# Redesigning a nanobody surface against HupF

The target is the hydrogenase assembly protein HupF from Desulfobulbaceae, possibly one domain of it. The binder is a nanobody of 118 residues. Both chains are numbered sequentially from the first residue shown, not by an antibody scheme.

Target sequence: MCLAIPLQVRDLKYEEEGAEPSVAVVAGAGISKEIRLDMVDRLPEPGEYVIVHAGFAIHTLSAEEAEQNLGLLRAMAESLAKAGQLPEILPE

Starting nanobody: EVQLVESGGGLVQPGGSLRLSCAASDYTSSIQRWGWYRQAPGKGREFVAAIRIGGSTGYADSVKGRFTISRDNSKNTVYLQMNSLRAEDTAVYYCAAFVLGEYPEKYWGQGTQVTVSS

The two are predicted to dock like this:
Amino acid sequence: MCLAIPLQVRDLKYEEEGAEPSVAVVAGAGISKEIRLDMVDRLPEPGEYVIVHAGFAIHTLSAEEAEQNLGLLRAMAESLAKAGQLPEILPE
Amino acid sequence: EVQLVESGGGLVQPGGSLRLSCAASDYTSSIQRWGWYRQAPGKGREFVAAIRIGGSTGYADSVKGRFTISRDNSKNTVYLQMNSLRAEDTAVYYCAAFVLGEYPEKYWGQGTQVTVSS
């Protein structure tokens, strides 16, 4: 299924002055891109994170929630990296 | 498919109140966000208010403190309570629904006229 990596909101853009923000600039996993906010359950603040699907934010995570998720993803990536080193130790 | 029908527009004196309603004809779609927008003659459409599936609300600066968006999920209906109306609030008011299906889609109502005049 989908492994959703939270992306951090760096900035909010407005298509109309005095209105809600419509676009977030997000960064993470080596990318930076613009994401639509039309569908998200609540608007994020800069520093918070979003789960993205098809160019739309669908869920906002607090920095604490995202830190927990990113910590788990890092632990998984480290485990996979060590497993990938096993073939180097046991050459065929 | 979602069809949206607005109602509650009319002619009102400055300082008066109106309540707009917008009902969706189809309960099979999950609406992620309701919005109210308005368009005065000769001007572009502008944002007024939104309510999101999580319950959070947003308002344009020009209407904060005077307008209140609310919804009744059992009737698949969104409301806009407009108080302390001013001449500059005169416009056609549109509701919009943002639906997340296979593709994100936006639906618009036909609009209801609000005229604020003495």
């Amino acid at each position: 299924m989908c492994l959703a990596i939270p992306l951090q909101v760096r900035d909010l853009k407005y298509e109309e002055e005095g209105a809600e923000p419509s676009v977030a600039v997000v960064a993470g996993a080596g990318i930076s891109k613009e994401i639509r906010l039309d569908m998200v359950d609540r608007l994020p603040e800069p520093g918070e994170y979003v789960i993205v699907h098809a160019g739309f934010a669908i869920h906002t995570l607090s920095a604490e929630e995202a830190e927990q998720n990113l910590g788990l993803l890092r632990a998984m990536a480290e485990s996979l990296a060590k497993a990938g080193q096993l073939p180097e130790i046991l050459p065929e | 498919e979602v069809q949206l029908v607005e109602s509650g527009g009319g002619l009102v004196q400055p300082g008066g109140s109106l309540r707009l309603s917008c009902a969706a004809s189809d309960y099979t779609s999950s609406i992620q966000r309701w919005g109210w927008y308005r368009q005065a003659p000769g001007k572009g459409r502008e944002f007024v208010a939104a309510i999101r599936i999580g319950g959070s609300t947003g308002y344009a600066d020009s209407v904060k403190g005077r307008f209140t968006i609310s919804r009744d999920n059992s009737k698949n209906t969104v409301y806009l309570q407009m108080n302390s109306l001013r001449a500059e609030d005169t416009a056609v008011y549109y509701c919009a629904a943002f639906v997340l299906g296979e593709y994100p889609e936006k639906y618009w109502g036909q609009g209801t006229q609000v005229t604020v005049s003495s």

Every structure and every outcome described here was computed; none was measured.

The site joins a strand surface, with His53, Phe56 and Ile58, to loops carrying Glu16 to Glu20 and Leu37 to Leu43. It is greasy around Met39, Phe56 and Ile58, and acidic at Glu20, Asp38 and Asp41. In the starting model, the nanobody's Arg33 (CDR1) and Arg52 (CDR2) both form salt bridges with target Glu20. Arg52 also hydrogen-bonds to the backbone of Leu37 and Val40. In CDR3, Phe98 lies against Asp38 and Met39, and Pro104 against Phe56. This design is the first reference.

## 1. G54L, G58R, V99I and P104E

This variant made two changes in CDR2 (G54L, G58R) and two in CDR3 (V99I, P104E). Predicted affinity fell steeply, and the reference stayed. Leu54 gained contact with target Asp41, and Arg58 with Glu20 and Leu43, while position 99 hardly altered. Glu104 still touched Phe56 and added Met39, but framework Asp61 lost its backbone hydrogen bond with Gly18. A likely contributor is the charged Glu104 against a greasy patch.

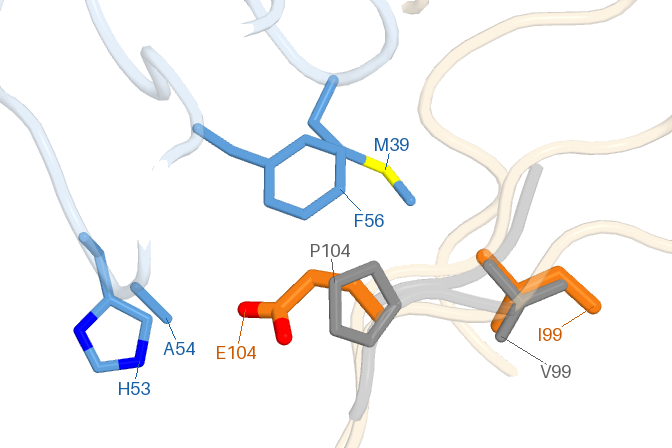
Close-up of P104E and V99I, with the old side chains in gray, the new ones in orange and target residues Met39, His53, Ala54 and Phe56 in blue. In every panel, a dashed line is a polar contact in that particular model; some don't hold up in repeat predictions, and the text doesn't count them.

## 2. R33K, W34T, R52H and S56Q

With R33K and W34T in CDR1 and R52H and S56Q in CDR2, the variant was inferior by the score, and the reference was kept. Lys33 held the salt bridge to target Glu20 but lost contact with Asp38. Position 34 had no steady target contact either way. Gln56 gained Arg42 and Leu43, including a hydrogen bond to Leu43's backbone. His52 kept only hydrogen bonds to Glu20 and Val40's backbone, perhaps because histidine is mostly uncharged and shorter than arginine.

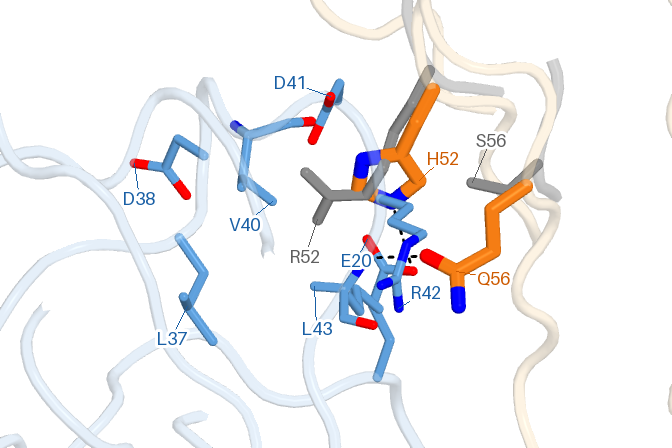
Close-up of R52H and S56Q, with target residues Glu20, Leu37, Asp38, Val40, Asp41, Arg42 and Leu43.

## 3. Q32K, A50F, S56E and F98L

Q32K in CDR1, A50F and S56E in CDR2, and F98L in CDR3 were strongly disfavored by the calculation as a set, so the reference did not change. The model could not place this variant reliably, leaving no new contacts to read. At stake were Gln32's packing against target Met39 and Phe98's against Asp38 and Met39; Ala50 and Ser56 had made only slight contacts. Losing the aromatic ring at 98 may have hurt, though four changes came together.

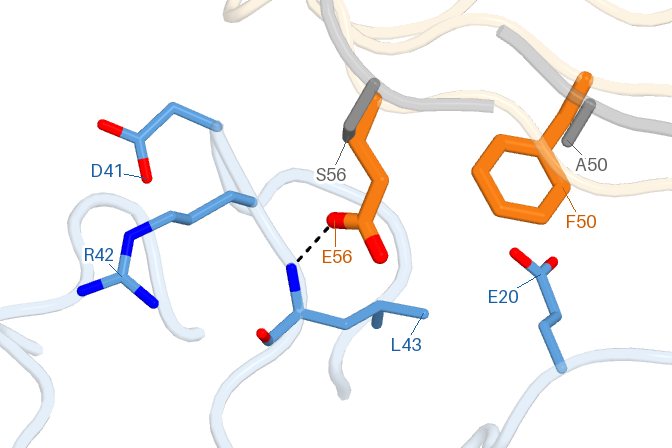
Close-up of S56E and A50F, with target residues Glu20, Asp41, Arg42 and Leu43.

## 4. L100D and E105D

Both changes, L100D and E105D, fell in CDR3, and the modelled interface deteriorated badly; the reference remained. Leu100 had lightly touched target Ile58, and Glu105 had grazed Met39. The variant's pose was too uncertain to show what replaced them. Asp100 would bring a negative charge to greasy Ile58, a plausible cost, whereas E105D merely shortens an acid.

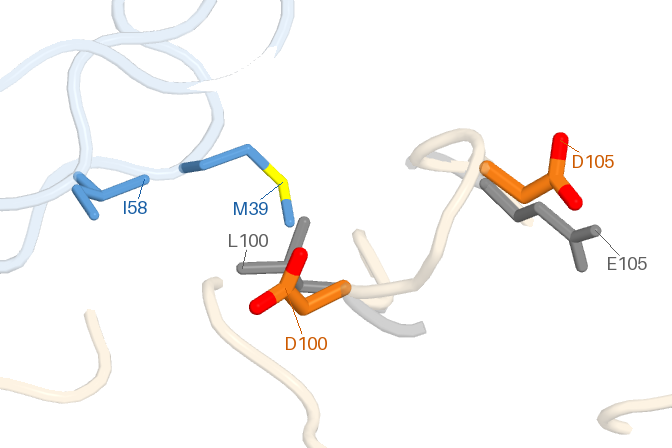
Close-up of L100D and E105D, with target residues Met39 and Ile58.

## 5. Q32E and L100Q

Pairing Q32E in CDR1 with L100Q in CDR3 sent predicted affinity down sharply, and the reference stood. Gln32 had rested on target Met39 and Leu100 had brushed Ile58, but the model gave no dependable position for their replacements. Glu32 would add negative charge near Asp38 and Asp41, which may be unfavorable. The pair cannot show which change did more harm.

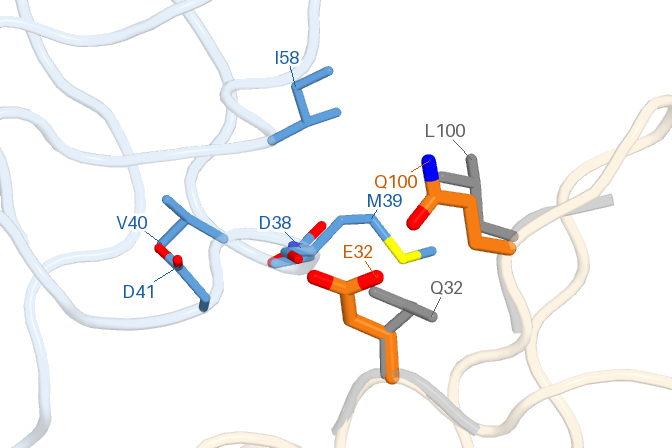
Close-up of Q32E and L100Q laid onto the earlier design's pose, with target residues Asp38, Met39, Val40, Asp41 and Ile58.

## 6. G58D and L100F

G58D in CDR2 and L100F in CDR3 made a variant far inferior by the score, so it was not carried forward. Gly58 had sat close to target Glu20 with little contact, and Leu100 had lightly met Ile58. Again the predicted pose was unreliable. An aspartate beside Glu20 would set like charges together, a reasonable suspect; the result does not judge Phe100 on its own.

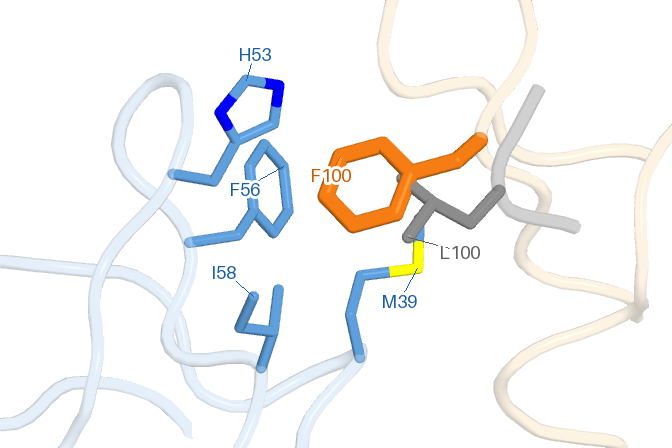
Close-up of L100F, with target residues Met39, His53, Phe56 and Ile58.

## 7. G54T and Y59L

G54T and Y59L, both in CDR2, were favored by the calculation, and this variant became the new reference. Gly54 had only skimmed target Asp41; Thr54 packed there and its side chain hydrogen-bonded to Asp41's backbone. Leu59, like Tyr59, made slight contact with Gly18. Gln32 also gained a hydrogen bond to Met39's backbone, while Arg33 lost its packing on Asp38. Threonine's hydroxyl, absent from glycine, probably helped, but Y59L may share the credit.

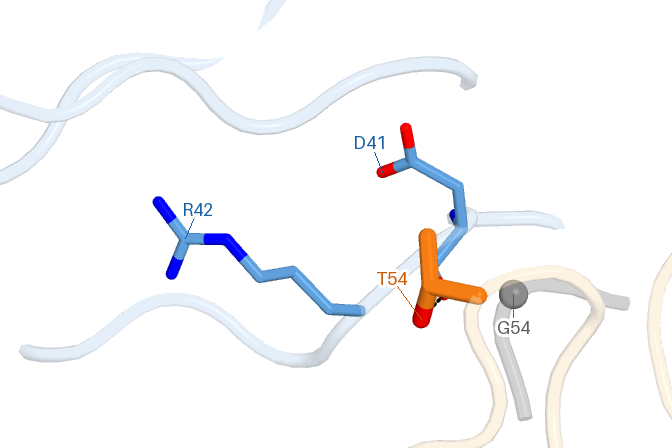
Close-up of G54T, with target residues Asp41 and Arg42.

## 8. Q32R, R52T, S56G and F98M

Combining Q32R, R52T and S56G with F98M in CDR3 gave a variant that the calculation disfavored heavily; the reference held. The old contacts included Arg52's salt bridge to target Glu20 and its hydrogen bonds to the Leu37 and Val40 backbones. No trustworthy pose emerged to show the new ones. Threonine is short and uncharged, so it could not replace that salt bridge, a probable part of the loss.

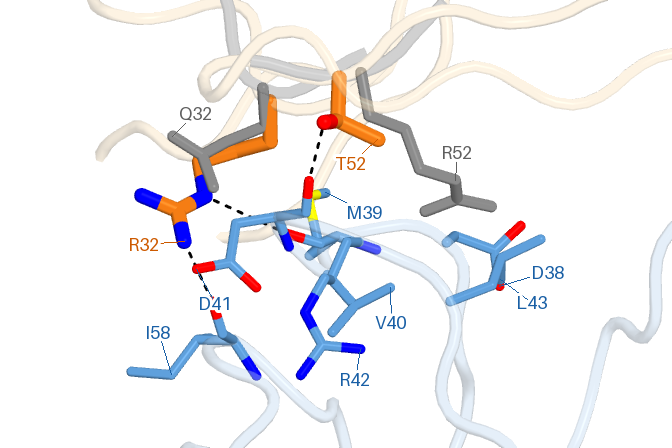
Close-up of R52T and Q32R, with target residues Asp38, Met39, Val40, Asp41, Arg42, Leu43 and Ile58.

## 9. S56T and L100A

S56T in CDR2 and L100A in CDR3 together brought a large drop in predicted affinity, leaving the reference in place. Ser56 had made faint contact with target Asp41 and Arg42, while Leu100 packed against Ile58. The variant's placement was not credible enough to compare contacts. Alanine offers much less greasy surface than leucine, which may explain some of the fall.

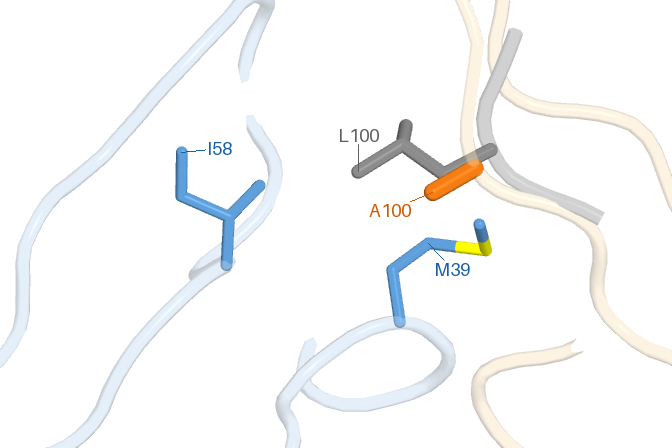
Close-up of L100A, with target residues Met39 and Ile58.

## 10. T54V and F98D

The variant joined T54V in CDR2 to F98D in CDR3, and its modelled interface was far poorer, so the reference persisted. Thr54 had hydrogen-bonded to target Asp41's backbone, and Phe98 had covered Asp38 and Met39. Neither new side chain received a confident position. Valine resembles threonine in size but lacks the hydroxyl, so that hydrogen bond could not survive; F98D is confounded with this loss.

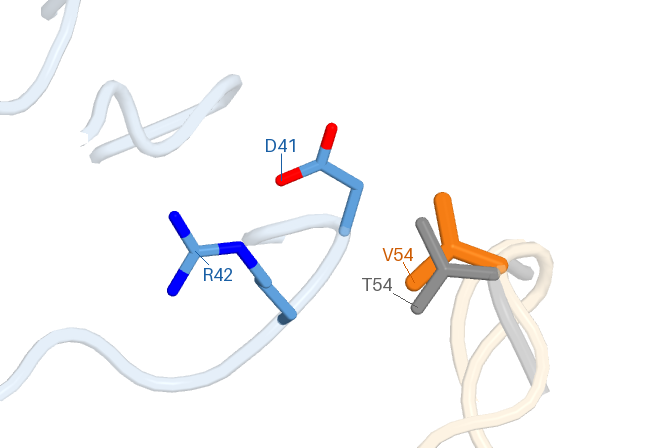
Close-up of T54V laid onto the earlier design's pose, with target residues Asp41 and Arg42.

## 11. Q32R and S56Q

Q32R in CDR1 with S56Q in CDR2 was superior by the score and became the new reference. Gln32 had packed on target Met39 and hydrogen-bonded to its backbone; Arg32 kept both and added a hydrogen bond to Ile58's backbone. Gln56 turned Ser56's slight contact into packing on Arg42 and Leu43, plus a hydrogen bond to Leu43's backbone. Both longer polar side chains plausibly contributed, in shares the pair cannot separate.

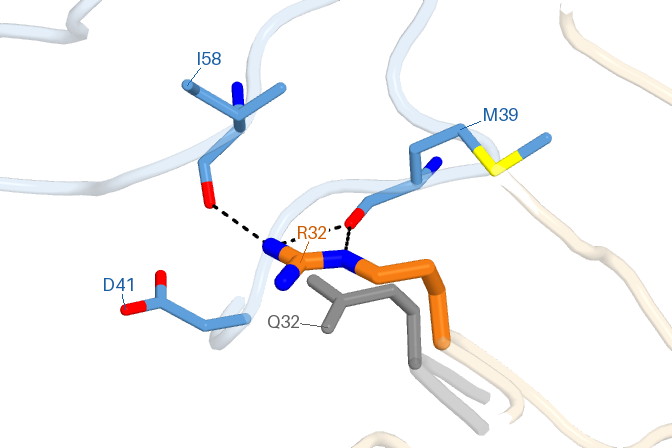
Close-up of Q32R, with target residues Met39, Asp41 and Ile58.

## 12. I53R and P104F

I53R in CDR2 and P104F in CDR3 left predicted affinity essentially unchanged, and the reference was retained. Arg53 packed on target Asp41 as Ile53 had. Phe104 kept Phe56 and added Met39, a natural match for a greasy patch. Thr54 also gained a backbone-to-backbone hydrogen bond with Asp41. The extra contacts do not explain why the score stayed level.

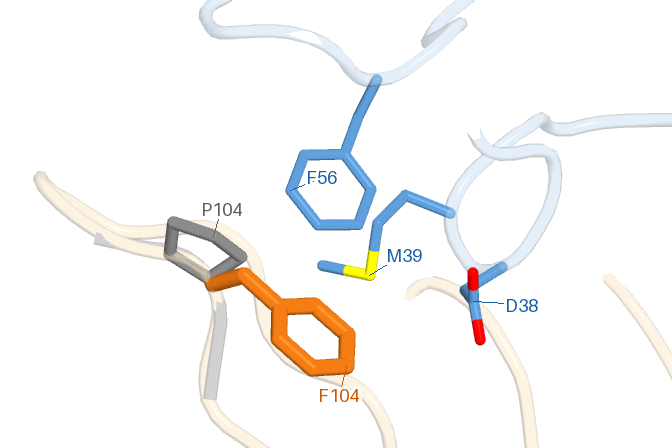
Close-up of P104F, with target residues Asp38, Met39 and Phe56.

## 13. R52K and F98K

Placing lysine at both positions, R52K in CDR2 and F98K in CDR3, was deeply disfavored by the calculation; the reference survived. Arg52 had bridged to target Glu20 and hydrogen-bonded to the Leu37 and Val40 backbones, while Phe98 covered Asp38 and Met39. The model lost a reliable pose. Lysine at 98 gives up the aromatic ring that faced Met39, one possible cause.

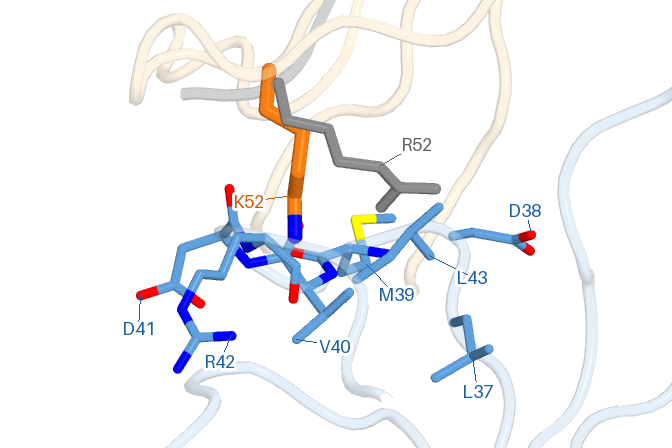
Close-up of R52K laid onto the earlier design's pose, with target residues Leu37, Asp38, Met39, Val40, Asp41, Arg42 and Leu43.

## 14. R33K, R52Y, T54G and L59Y

R33K in CDR1 was combined with R52Y, T54G and L59Y in CDR2, and the result was inferior by the score, so the reference stayed. Lys33 formed salt bridges with target Glu20 and Asp38. Tyr52 hydrogen-bonded to Glu20 and packed on Val40 and Leu43, but being uncharged it lost arginine's salt bridge, a likely cost. Gly54 kept only a backbone-to-backbone hydrogen bond with Asp41, and Tyr59 still just touched Gly18.

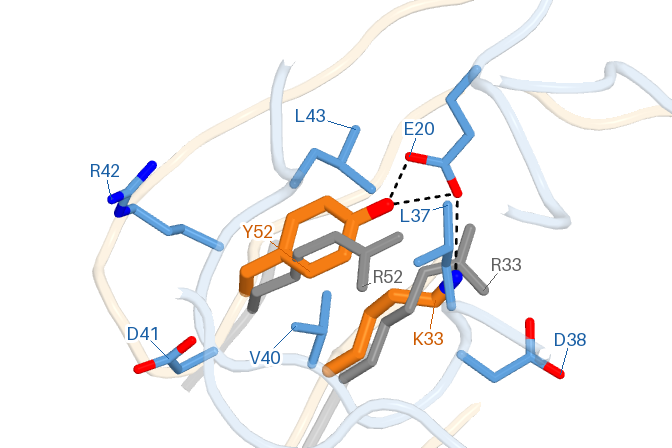
Close-up of R52Y and R33K, with target residues Glu20, Leu37, Asp38, Val40, Asp41, Arg42 and Leu43.

## 15. R52K and F98L

With R52K in CDR2 and F98L in CDR3, predicted affinity collapsed, and the reference was unchanged. The contacts at risk were Arg52's with target Glu20, Leu37 and Val40, and Phe98's with Asp38 and Met39. The new pose was too doubtful to interpret. Lysine keeps the positive charge but has fewer hydrogen-bonding groups than arginine, which may matter here; F98L remains an equal suspect.

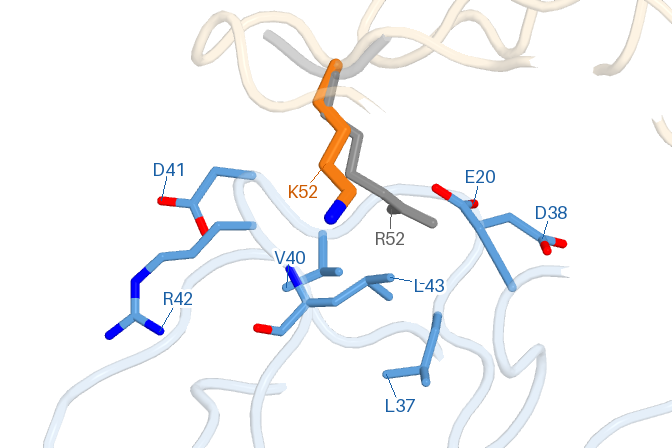
Close-up of R52K laid onto the earlier design's pose, with target residues Glu20, Leu37, Asp38, Val40, Asp41, Arg42 and Leu43.

## 16. R33K, G58A, L100F and P104A

R33K, G58A, L100F and P104A, spread over all three CDRs, improved the modelled interface as a set and became the new reference. Lys33 preserved the salt bridge to target Glu20 and the contact with Asp38. Ala58 now packed on Glu20, and Ala104 still met Phe56. Phe100 spread from slight contact with Met39 and Ile58 to packing on both, plus His53 and Phe56. Its larger greasy surface probably helped, though no change was tested alone.

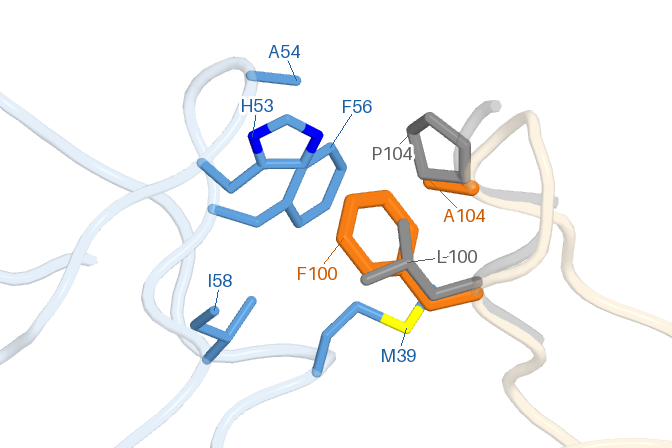
Close-up of L100F and P104A, with target residues Met39, His53, Ala54, Phe56 and Ile58.

## 17. K33R, T54G, Q56D and L59Y

K33R in CDR1, with T54G, Q56D and L59Y in CDR2, produced a variant far inferior by the score, and the reference was kept. Arg33 held the salt bridge to target Glu20 but not the contact with Asp38. Gly54 lost its side-chain hydrogen bond to Asp41, and Asp56 lost packing on Leu43. Framework Phe47 also gave up its backbone hydrogen bond to Glu16. Asp56 adds negative charge near Asp41, perhaps one penalty among several.

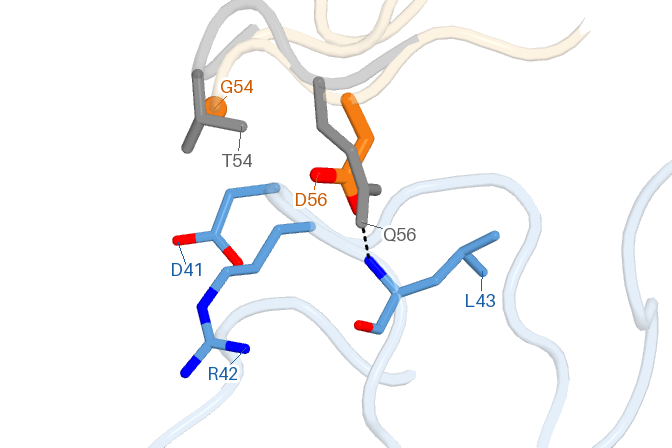
Close-up of Q56D and T54G, with target residues Asp41, Arg42 and Leu43.

## 18. R32Y, A50G, A58D and A104P

R32Y in CDR1, A50G and A58D in CDR2, and A104P in CDR3 together made predicted affinity plunge, so the reference was not replaced. Arg32 had hydrogen-bonded to the backbones of target Met39 and Ile58, Ala58 had packed on Glu20, and Ala104 on Phe56. The variant had no dependable pose. Asp58 would face Glu20 with the same charge, a plausible part of the trouble.

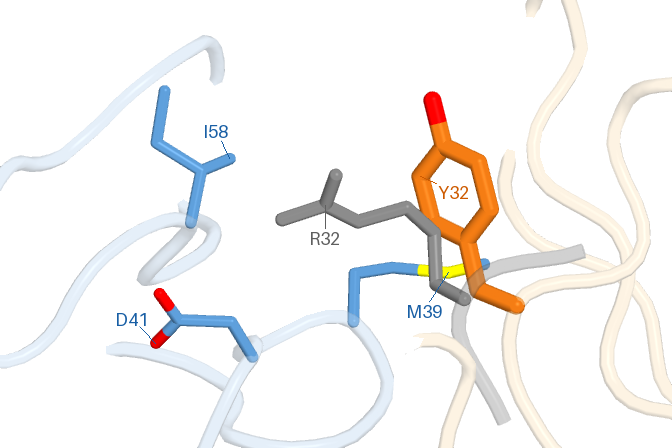
Close-up of R32Y, with target residues Met39, Asp41 and Ile58.

## 19. T54Q and L59F

T54Q and L59F, both in CDR2, lowered predicted affinity, and the reference held its place. Gln54 still packed on target Asp41 and hydrogen-bonded to it, and Phe59 touched Gly18 as lightly as Leu59 had. Framework Phe47 lost its packing on Glu20. Position 54 kept its polar contacts, so the contacts offer no clear reason for the decline.

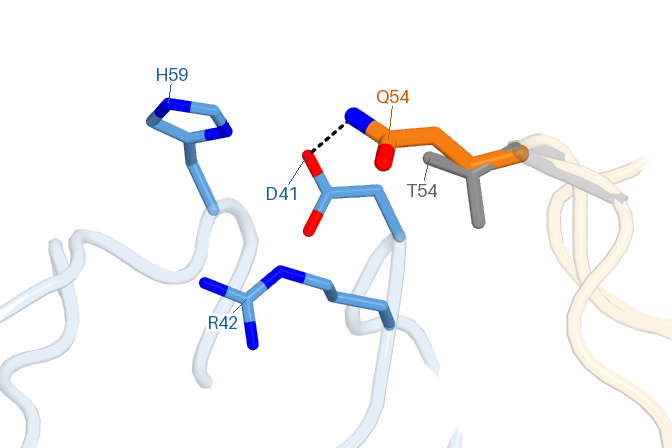
Close-up of T54Q, with target residues Asp41, Arg42 and His59.

## The best design

The best design is the variant from section 16. It carries Q32R, R33K, G54T, S56Q, G58A, Y59L, L100F and P104A relative to the start, and its predicted affinity is far higher.

Final nanobody: EVQLVESGGGLVQPGGSLRLSCAASDYTSSIRKWGWYRQAPGKGREFVAAIRITGQTALADSVKGRFTISRDNSKNTVYLQMNSLRAEDTAVYYCAAFVFGEYAEKYWGQGTQVTVSS

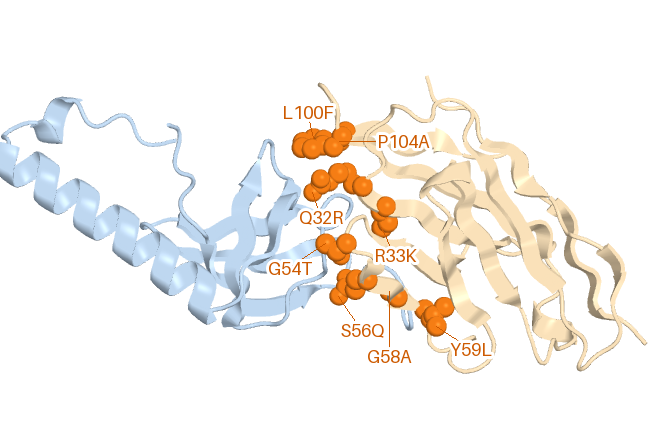
The whole final complex, with the target in pale blue, the binder in pale orange and the side chains that differ from the start as orange spheres.

## What this target wants from a binder

The predictions favor positive charge facing Glu20. Arg52 is the broadest anchor, also reaching the Leu37 and Val40 backbones; histidine, threonine, lysine and tyrosine there all appeared in losing variants, though never alone. Position 33 accepts arginine or lysine, and the evidence does not separate them.

On the greasy side, they favor keeping Phe98 against Met39, since every variant that replaced it fell far, always alongside other changes. A large aromatic at 100 suits Met39, Phe56 and Ile58, although Phe100 also appeared in one losing pair. At 104, a small or greasy residue looks safer than glutamate.

Around the loops, they favor side chains that hydrogen-bond to the target's backbone: arginine at 32, threonine at 54 and glutamine at 56. Small alanine fits at 58 and leucine at 59, both with support only from combined changes.

What to avoid, on these predictions, is added negative charge near Glu20, Asp38 and Asp41, especially aspartate at 58, and polar or shortened side chains at 100. Because most changes were tested together, these are preferences to check one at a time, not settled rules.